# Designing a minibinder against an HPt domain

A histidine on a helix is the most distinctive residue of this binding site. The target is the HPt (histidine-containing phosphotransfer) domain-containing protein of Tindallia californiensis, and the sequence shown may be one domain of it.

Target sequence: MVMIDIERFMNEAEIDQETARELYGLFLDDLVQQKDSLEKQIRMKDVSEICRTVHSIKGIAGTYYACQLEKKAAFVERVILSRELFPADQCDALLEEIIKTIHDTKMIMER

Starting minibinder, 87 residues: MSERLSEEEAVERKERLAEGGLRIFARKVARGESFGPDELAEFAQILYRRFGITLEELFKLLRRLAESNPDDPEIQEAFRIIEEARR

Modelled complex:
């Protein structure tokens, strides 16, 4: 399973590998920041802020073709919007996917 | 390229990075994915924090991209959707 489809990213953006690495550096910085925010919001059970953060993660993951992260963020967002419940298990699964995506992004930047 | 880019080269690099993201954005919008003005604003915030690119500058780049790619239906459709949403 491809965690990040960098070849599609480069082809559709019509950019070279050096430019793509730089954009993935921006993605990495954002993911780290979003992860820290999401962790705090989960501890506070701040469902409104969780929803906002998850929506942002969904958008940026889609832009960077981090497909599994996009899917999990979209699922958490749908659960919150439809049920207005704190989705503890789904939030934990999303955090796990964020960590995996951060790792894969670092590998892209380091190769 | 080194850290000692000329001012002109630095502007071109920032615009190339922004245009890359805008092309991906345009394709997702044209394909009916849940991408619109809010997602563009989120991308714009990342560019602003790193490079100082404002949302207004990003809209100007999108317009230039559409003008430079008249035969790209995905870019044209994305531009139309975003301009309609800005009204």

Besides that histidine, His55, the target site includes glycines, leucines, tyrosines and many acidic residues. All structures and changes in binding below are computed by a model that scores predicted interfaces, and none is measured. Each design is made from the current lead, the best so far, and compared with it.

## Arg13 to Phe and Phe43 to Tyr

The first design changes binder Arg13 to Phe in helix 1 and Phe43 to Tyr in helix 2, and it is inferior by the score. Neither it nor the starting binder can be placed reliably on the target, so contacts cannot explain the difference. The starting sequence remains the current lead.

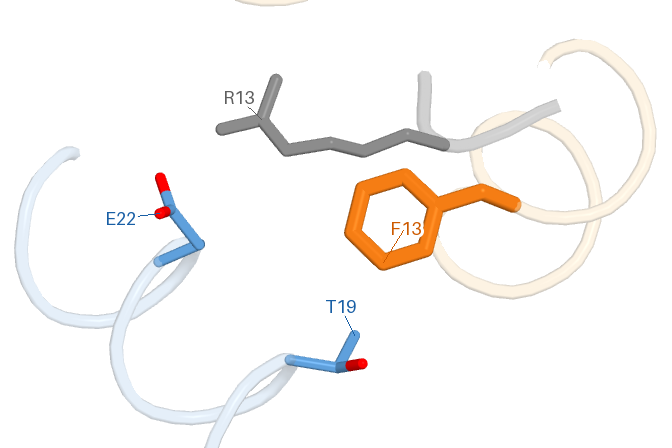
Binder Arg13 to Phe beside target Thr19 and Glu22, with the old side chain in gray, the new one in orange and target residues in blue. Dashes in these pictures mark polar contacts in a single prediction; the text counts only contacts that most of the models share.

## Ile24 to Val

Changing Ile24 to Val in binder helix 1 gives a design that is superior by the score. A credible complex now emerges, with Val24 nestled among target Phe9, Glu12, Ala13, Thr63 and Tyr65.

Both side chains are hydrophobic and branched at the beta carbon, but valine is one methylene group smaller. The likely inference is that this pocket has room for valine and is crowded by isoleucine. The design becomes the current lead.

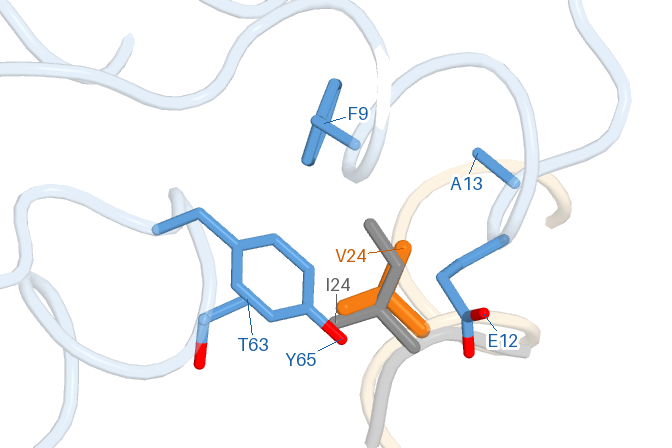
Binder Ile24 to Val among target Phe9, Glu12, Ala13, Thr63 and Tyr65.

## Arg13 to Gln and Phe35 to Tyr

With binder Arg13 to Gln and the loop mutation Phe35 to Tyr, the design is inferior by the score. In the current lead, Arg13 forms a salt bridge with target Glu22, and Phe35 rests against target Gly62 and Thr63.

Glutamine removes the charge needed for the bridge, while tyrosine adds a hydroxyl that needs room and a polar partner. Either could be costly, but the variant's placement is too uncertain to tell. Neither mutation is kept.

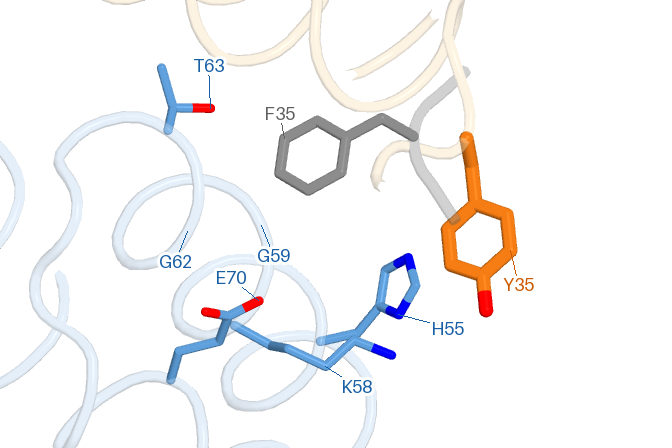
Binder Phe35 to Tyr, with target residues including Gly62, Thr63 and Glu70.

## Val24 to Ile and Glu39 to Gln

Reverting binder Val24 to Ile while changing Glu39 to Gln in helix 2 proves inferior by the score. The binder again lacks a well-defined position on the target. In the current lead, Glu39 only grazes target His55 and Gly59, whereas Val24 fills its pocket. The earlier single mutation makes isoleucine the likelier cause, although glutamine may contribute. Val24 and Glu39 stay.

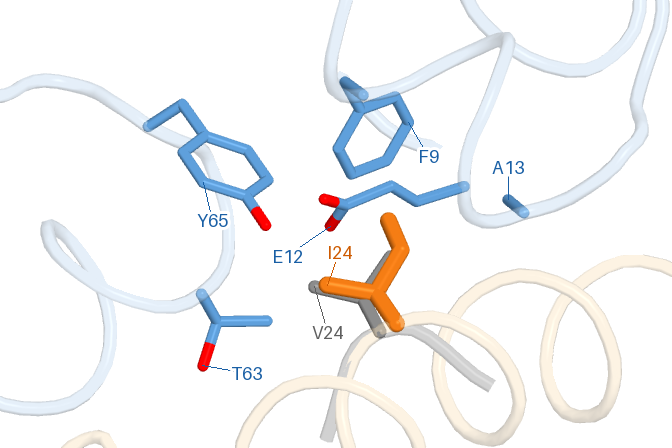
Binder Val24 to Ile among target Phe9, Glu12, Ala13, Thr63 and Tyr65.

## Arg23 to Met and Ile46 to Gln

The design combining Arg23 to Met in binder helix 1 with Ile46 to Gln in helix 2 is far inferior by the score. In the current lead, Arg23 lies along target Ala13 and Glu14 and pairs with the glutamate's charge. Binder Ile46 sits against target Leu26, Asp30 and Ile60.

The variant yields no dependable complex, but the chemistry suggests a double mismatch: a neutral side chain faces an acid, and a polar amide faces a largely hydrophobic patch. Both mutations are discarded.

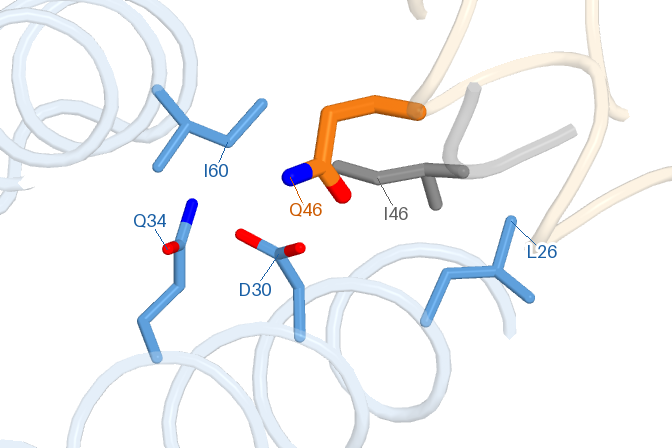
Binder Ile46 to Gln, laid onto the earlier design's pose, with target Leu26, Asp30, Gln34 and Ile60.

## Val11 to Glu and Lys28 to Arg

Two mutations in binder helix 1, Val11 to Glu and Lys28 to Arg, make the design superior by the score. Position 11 has no lasting contact with the target in either form. Lys28 donates a hydrogen bond to the backbone of target Gly62 and leans on target Gly62, Thr63 and Tyr65.

Arg28 keeps all but the Thr63 contact and adds a salt bridge to target Glu70, while binder Arg27 loses its hydrogen bond to the backbone of target Glu12. Arginine's broad guanidinium group can serve several partners at once, which plausibly explains the gain, though Glu11 may also help. Both mutations enter the current lead.

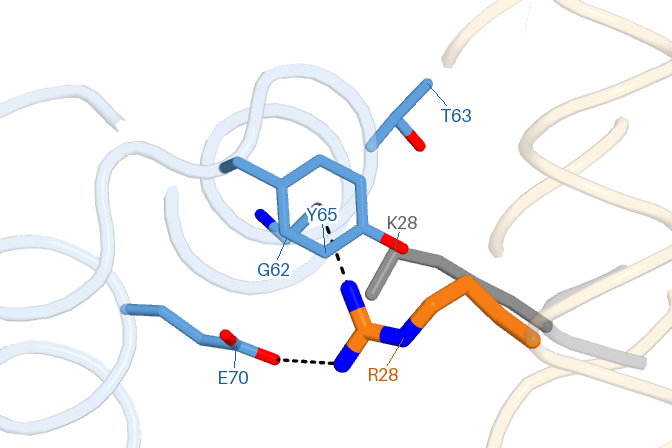
Binder Lys28 to Arg with target Gly62, Thr63, Tyr65 and Glu70.

## Glu42 to Asp

Shortening Glu42 to Asp in binder helix 2 leaves the design about level by the score. Glu42 touches target Ser56 and forms a hydrogen bond with it, whereas Asp42 contacts target Ile60 instead. Either the hydrogen bond is worth little or the new contact compensates for it. The current lead is unchanged.

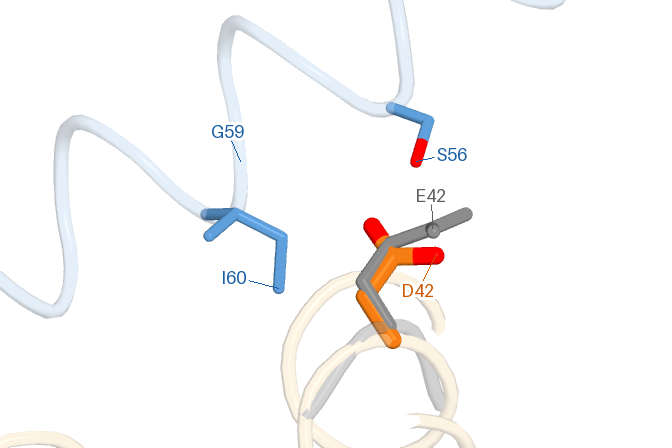
Binder Glu42 to Asp near target Ser56, Gly59 and Ile60.

## Arg13 to Trp

On its own, binder Arg13 to Trp is inferior by the score. Arginine both touches target Glu22 and forms a salt bridge with it. Tryptophan covers target Thr19 and Glu22 but offers no countercharge.

Added surface apparently cannot replace the charge pair. That reading also fits the phenylalanine and glutamine variants, although each came with another mutation. Arg13 is retained.

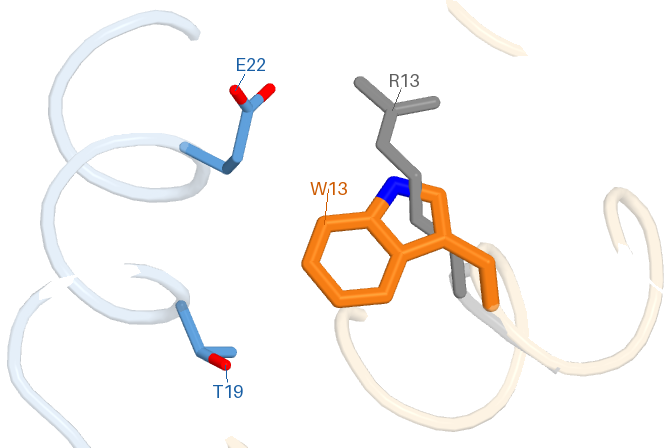
Binder Arg13 to Trp beside target Thr19 and Glu22.

## Gly20 to Ala and Phe43 to Trp

Pairing Gly20 to Ala in binder helix 1 with Phe43 to Trp in helix 2 produces a design superior by the score. Gly20 only brushes target Ala13 and Ile15, and Phe43 scarcely reaches target Leu23, Ile60 and Tyr64. The larger replacements make firmer contact, Ala20 with target Ile15 and Trp43 with target Leu23 and Tyr64. Binder Glu33 also gains a salt bridge to target Arg8.

Both mutations appear to fill space over hydrophobic surface, and alanine generally stabilizes a helix relative to glycine. Their contributions cannot be separated, and both are carried forward.

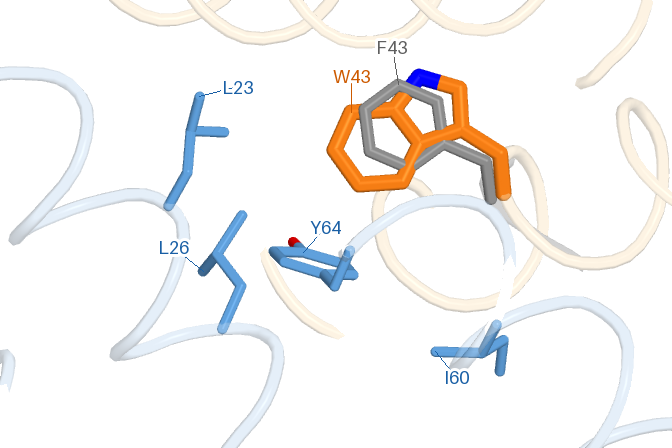
Binder Phe43 to Trp with target Leu23, Leu26, Ile60 and Tyr64.

## Glu33 to Ala and Arg49 to Met

The next design changes Glu33 to Ala in the binder's loop and Arg49 to Met in helix 2, and is far inferior by the score. Glu33 had paired with target Arg8, and Arg49 with target Asp30. Neither replacement stays in touch with the target.

Other contacts shift too: binder Arg28 trades contact with target Tyr65 for Gly62, and binder Phe35 leaves target Gly62 and Thr63. The lost salt bridges probably account for much of the decline. The current lead stands.

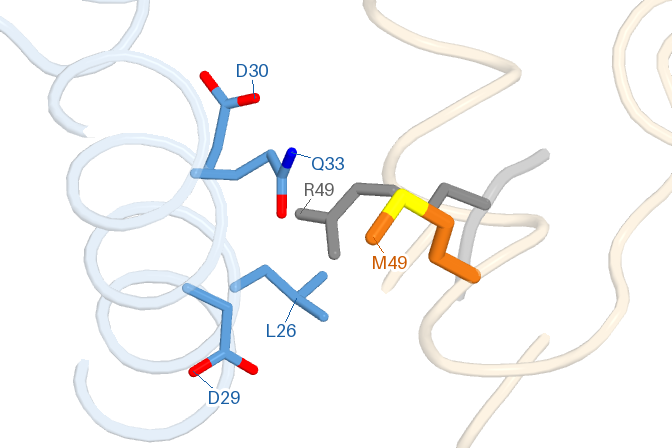
Binder Arg49 to Met near target Leu26, Asp29, Asp30 and Gln33.

## Phe25 to Met, Phe35 to Glu, Leu40 to Ile and Glu42 to Ser

Together, binder Phe25 to Met, Phe35 to Glu, Leu40 to Ile and Glu42 to Ser are superior by the score. In helix 1, Met25 just reaches target Thr63, where Phe25 had no consistent contact. In the loop, Glu35 gives up the phenylalanine's contacts with target Gly62 and Thr63. In helix 2, position 40 stays off the interface, while Ser42 preserves the hydrogen bond to target Ser56 and the contact with target Ile60.

Elsewhere, binder Arg28 gains contact with target Gly62, binder Glu39 settles against target Gly59, and binder Arg31 forms a hydrogen bond to target Tyr65. Removing bulk may let the binder sit closer to these glycines, but no single mutation can be credited. All four pass into the current lead.

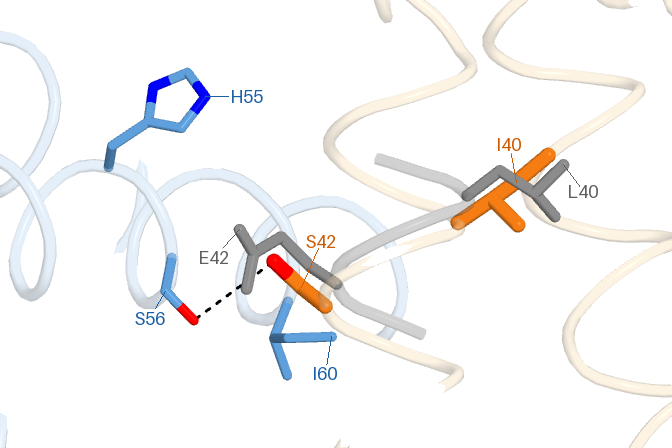
Binder Glu42 to Ser and Leu40 to Ile, with target His55, Ser56 and Ile60.

## Glu33 to Leu

The single loop mutation Glu33 to Leu makes the binder inferior by the score. Leucine cannot form the salt bridge to target Arg8 and finds no other partner, and binder Arg31 loses its hydrogen bond to target Tyr65. With the earlier alanine variant, this suggests that the acid matters, perhaps also by steadying its neighbors. Glu33 stays.

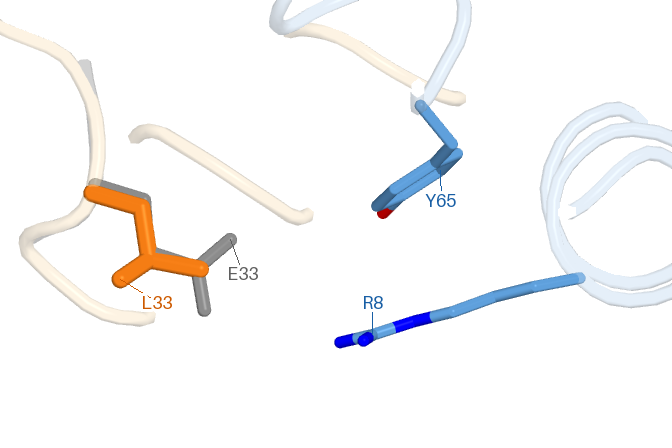
Binder Glu33 to Leu near target Arg8 and Tyr65.

## Arg27 to Lys and Asp38 to Leu

A design with Arg27 to Lys in binder helix 1 and Asp38 to Leu in helix 2 is inferior by the score. Lys27 keeps the contact with target Glu12 but loses the salt bridge to target Glu14. Leu38 lies against target His55 and Gly59 but cannot reproduce aspartate's hydrogen bond to the histidine.

Binder Ser42 shifts its hydrogen bond to the backbone of target Ser56 and meets target Gly59, while binder Glu39 gains contact with target Thr63. The extra packing seems not to repay the lost polar interactions, and neither mutation is adopted.

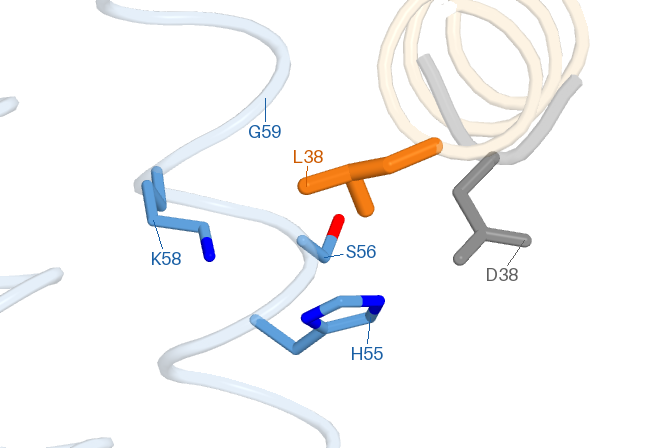
Binder Asp38 to Leu with target His55, Ser56, Lys58 and Gly59.

## Arg23 to Lys and Ile46 to Lys

Changing binder Arg23 to Lys and Ile46 to Lys leaves the design far inferior by the score. Lys23 retains the salt bridge to target Glu14, though it no longer lies along that residue. Lys46 still touches target Asp30 and Ile60, but abandons target Leu26 and forms a hydrogen bond to target Ser56.

Binder Asp38 and Ser42 lose their hydrogen bonds to the target, and gains at binder Ala20 and Arg27 do not compensate. As with glutamine, a polar group at position 46 is the likelier problem, although both designs also alter Arg23. The current lead is retained.

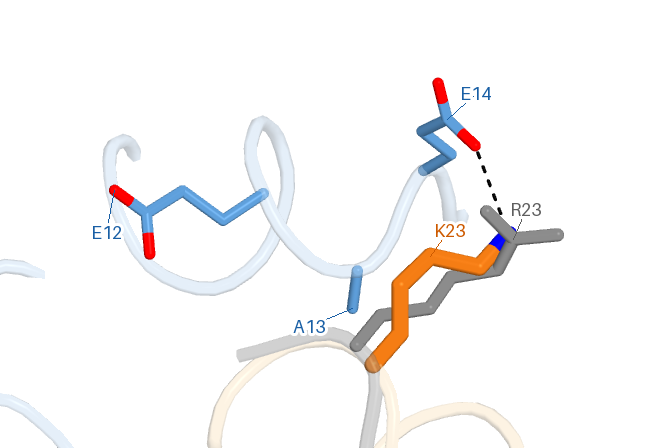
Binder Arg23 to Lys beside target Glu12, Ala13 and Glu14.

## Ala20 to Phe and Met25 to Gln

With binder Ala20 to Phe and Met25 to Gln, the design is roughly equivalent by the score. Both positions make only glancing contact in the current lead. Phe20 now spreads over target Ile15, Thr19 and Leu23, and Gln25 forms a hydrogen bond to target Thr63.

Binder Arg27, Glu39 and Trp43 also gain contacts, but Ser42 releases target Ser56 and Ile60, and Arg23 fits less closely against target Glu14. Gains and losses may cancel, and the mutations are not carried forward.

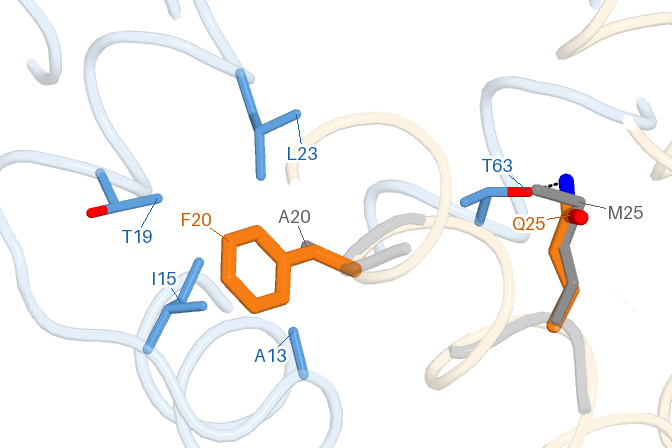
Binder Ala20 to Phe and Met25 to Gln, with target Ala13, Ile15, Thr19, Leu23 and Thr63.

## Leu17 to Trp and Ala20 to Pro

Introducing Leu17 to Trp and Ala20 to Pro into binder helix 1 gives a design far inferior by the score. Leu17 contacts target Glu22 and Leu23, whereas Trp17 contacts target Leu23 and Leu26. Pro20 meets target Ile15 and Leu23. Binder Ser42 again loses its partners, while Arg27 and Trp43 gain contacts.

These exchanges hardly explain so large a drop. Proline lacks the backbone amide hydrogen that a helix needs and may distort helix 1, though tryptophan's bulk could also contribute. Both mutations are dropped.

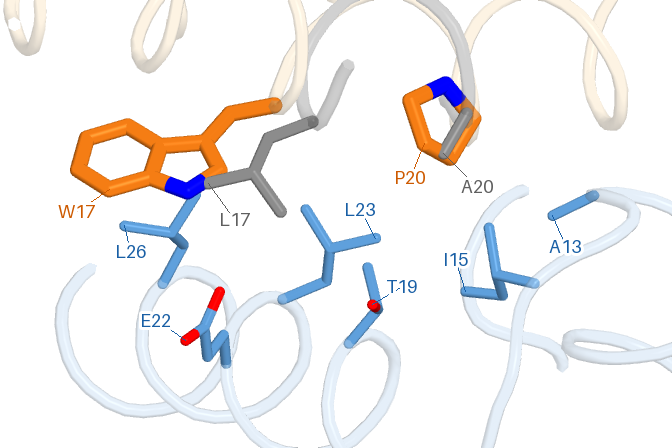
Binder Leu17 to Trp and Ala20 to Pro, with target residues including Ile15, Glu22, Leu23 and Leu26.

## Arg28 to Lys and Glu39 to Lys

The combination of binder Arg28 to Lys and Glu39 to Lys is far inferior by the score. Lys28 still touches target Gly62, but loses the hydrogen bond to its backbone, the contact with target Tyr65 and the salt bridge to target Glu70. Lys39 bonds to the backbone of target Gly59, replacing glutamate's hydrogen bond to target Thr63, and binder Ser42 loses its bond to target Ser56.

The result fits the earlier gain with arginine at position 28, although the charge reversal at position 39 may share responsibility. Neither lysine is kept.

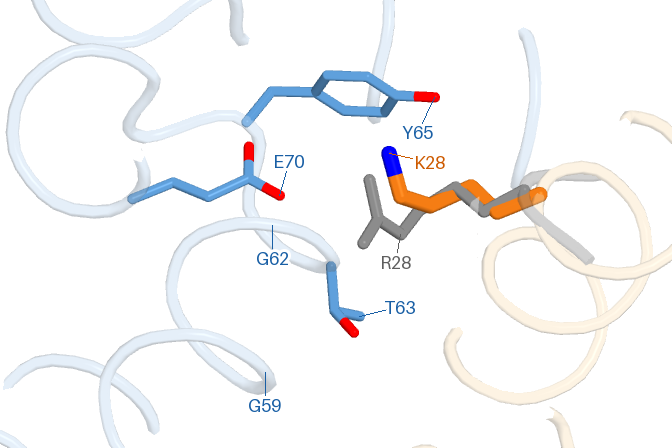
Binder Arg28 to Lys with target Gly59, Gly62, Thr63, Tyr65 and Glu70.

## The resulting design and what the target wants

The best design overall carries Val11 to Glu, Gly20 to Ala, Ile24 to Val, Phe25 to Met, Lys28 to Arg, Phe35 to Glu, Leu40 to Ile, Glu42 to Ser and Phe43 to Trp. It is far superior to the start by the score, and its interface is predicted with confidence.

Final sequence: MSERLSEEEAEERKERLAEAGLRVMARRVARGESEGPDEIASWAQILYRRFGITLEELFKLLRRLAESNPDDPEIQEAFRIIEEARR

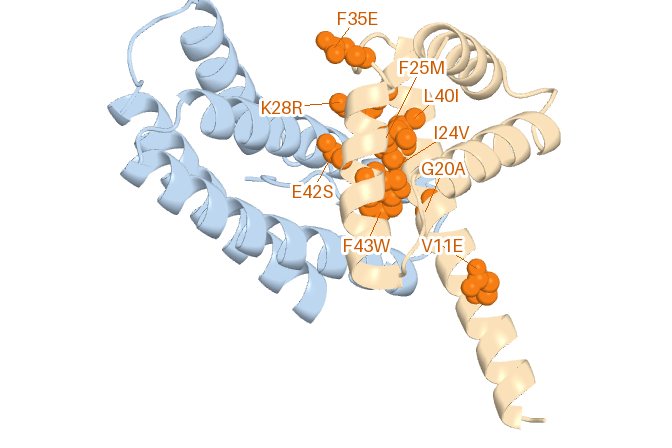
The whole final complex, with the target in pale blue, the binder in pale orange and side chains that differ from the start as orange spheres.

The predictions favor hydrophobic side chains sized to their surroundings. The clearest case is binder Val24, in the pocket lined by target Phe9, Ala13 and Tyr65. Binder Leu17, Trp43 and Ile46 cover the broader patch of target Leu23, Leu26, Ile60 and Tyr64.

Around these, the predictions favor complementary charges. Binder arginines 13, 28, 31, 49 and 50 pair with target Glu22, Glu70, Glu12, Asp30 and Asp29, respectively, and arginines 23 and 27 share target Glu14. Binder Glu33 answers target Arg8. Of these, only Arg13 and Glu33 are tested by single mutations. Along the histidine's helix, binder Asp38, Glu39 and Ser42 supply hydrogen bonds to target His55, Thr63 and Ser56, with position 42 tolerating several polar side chains.

The predictions disfavor extra bulk at binder position 24 and uncharged replacements at 13 or 33. Less certainly, because the mutations come in pairs, they also argue against polar residues at 46, proline within helix 1 and lysine in place of the interface arginines.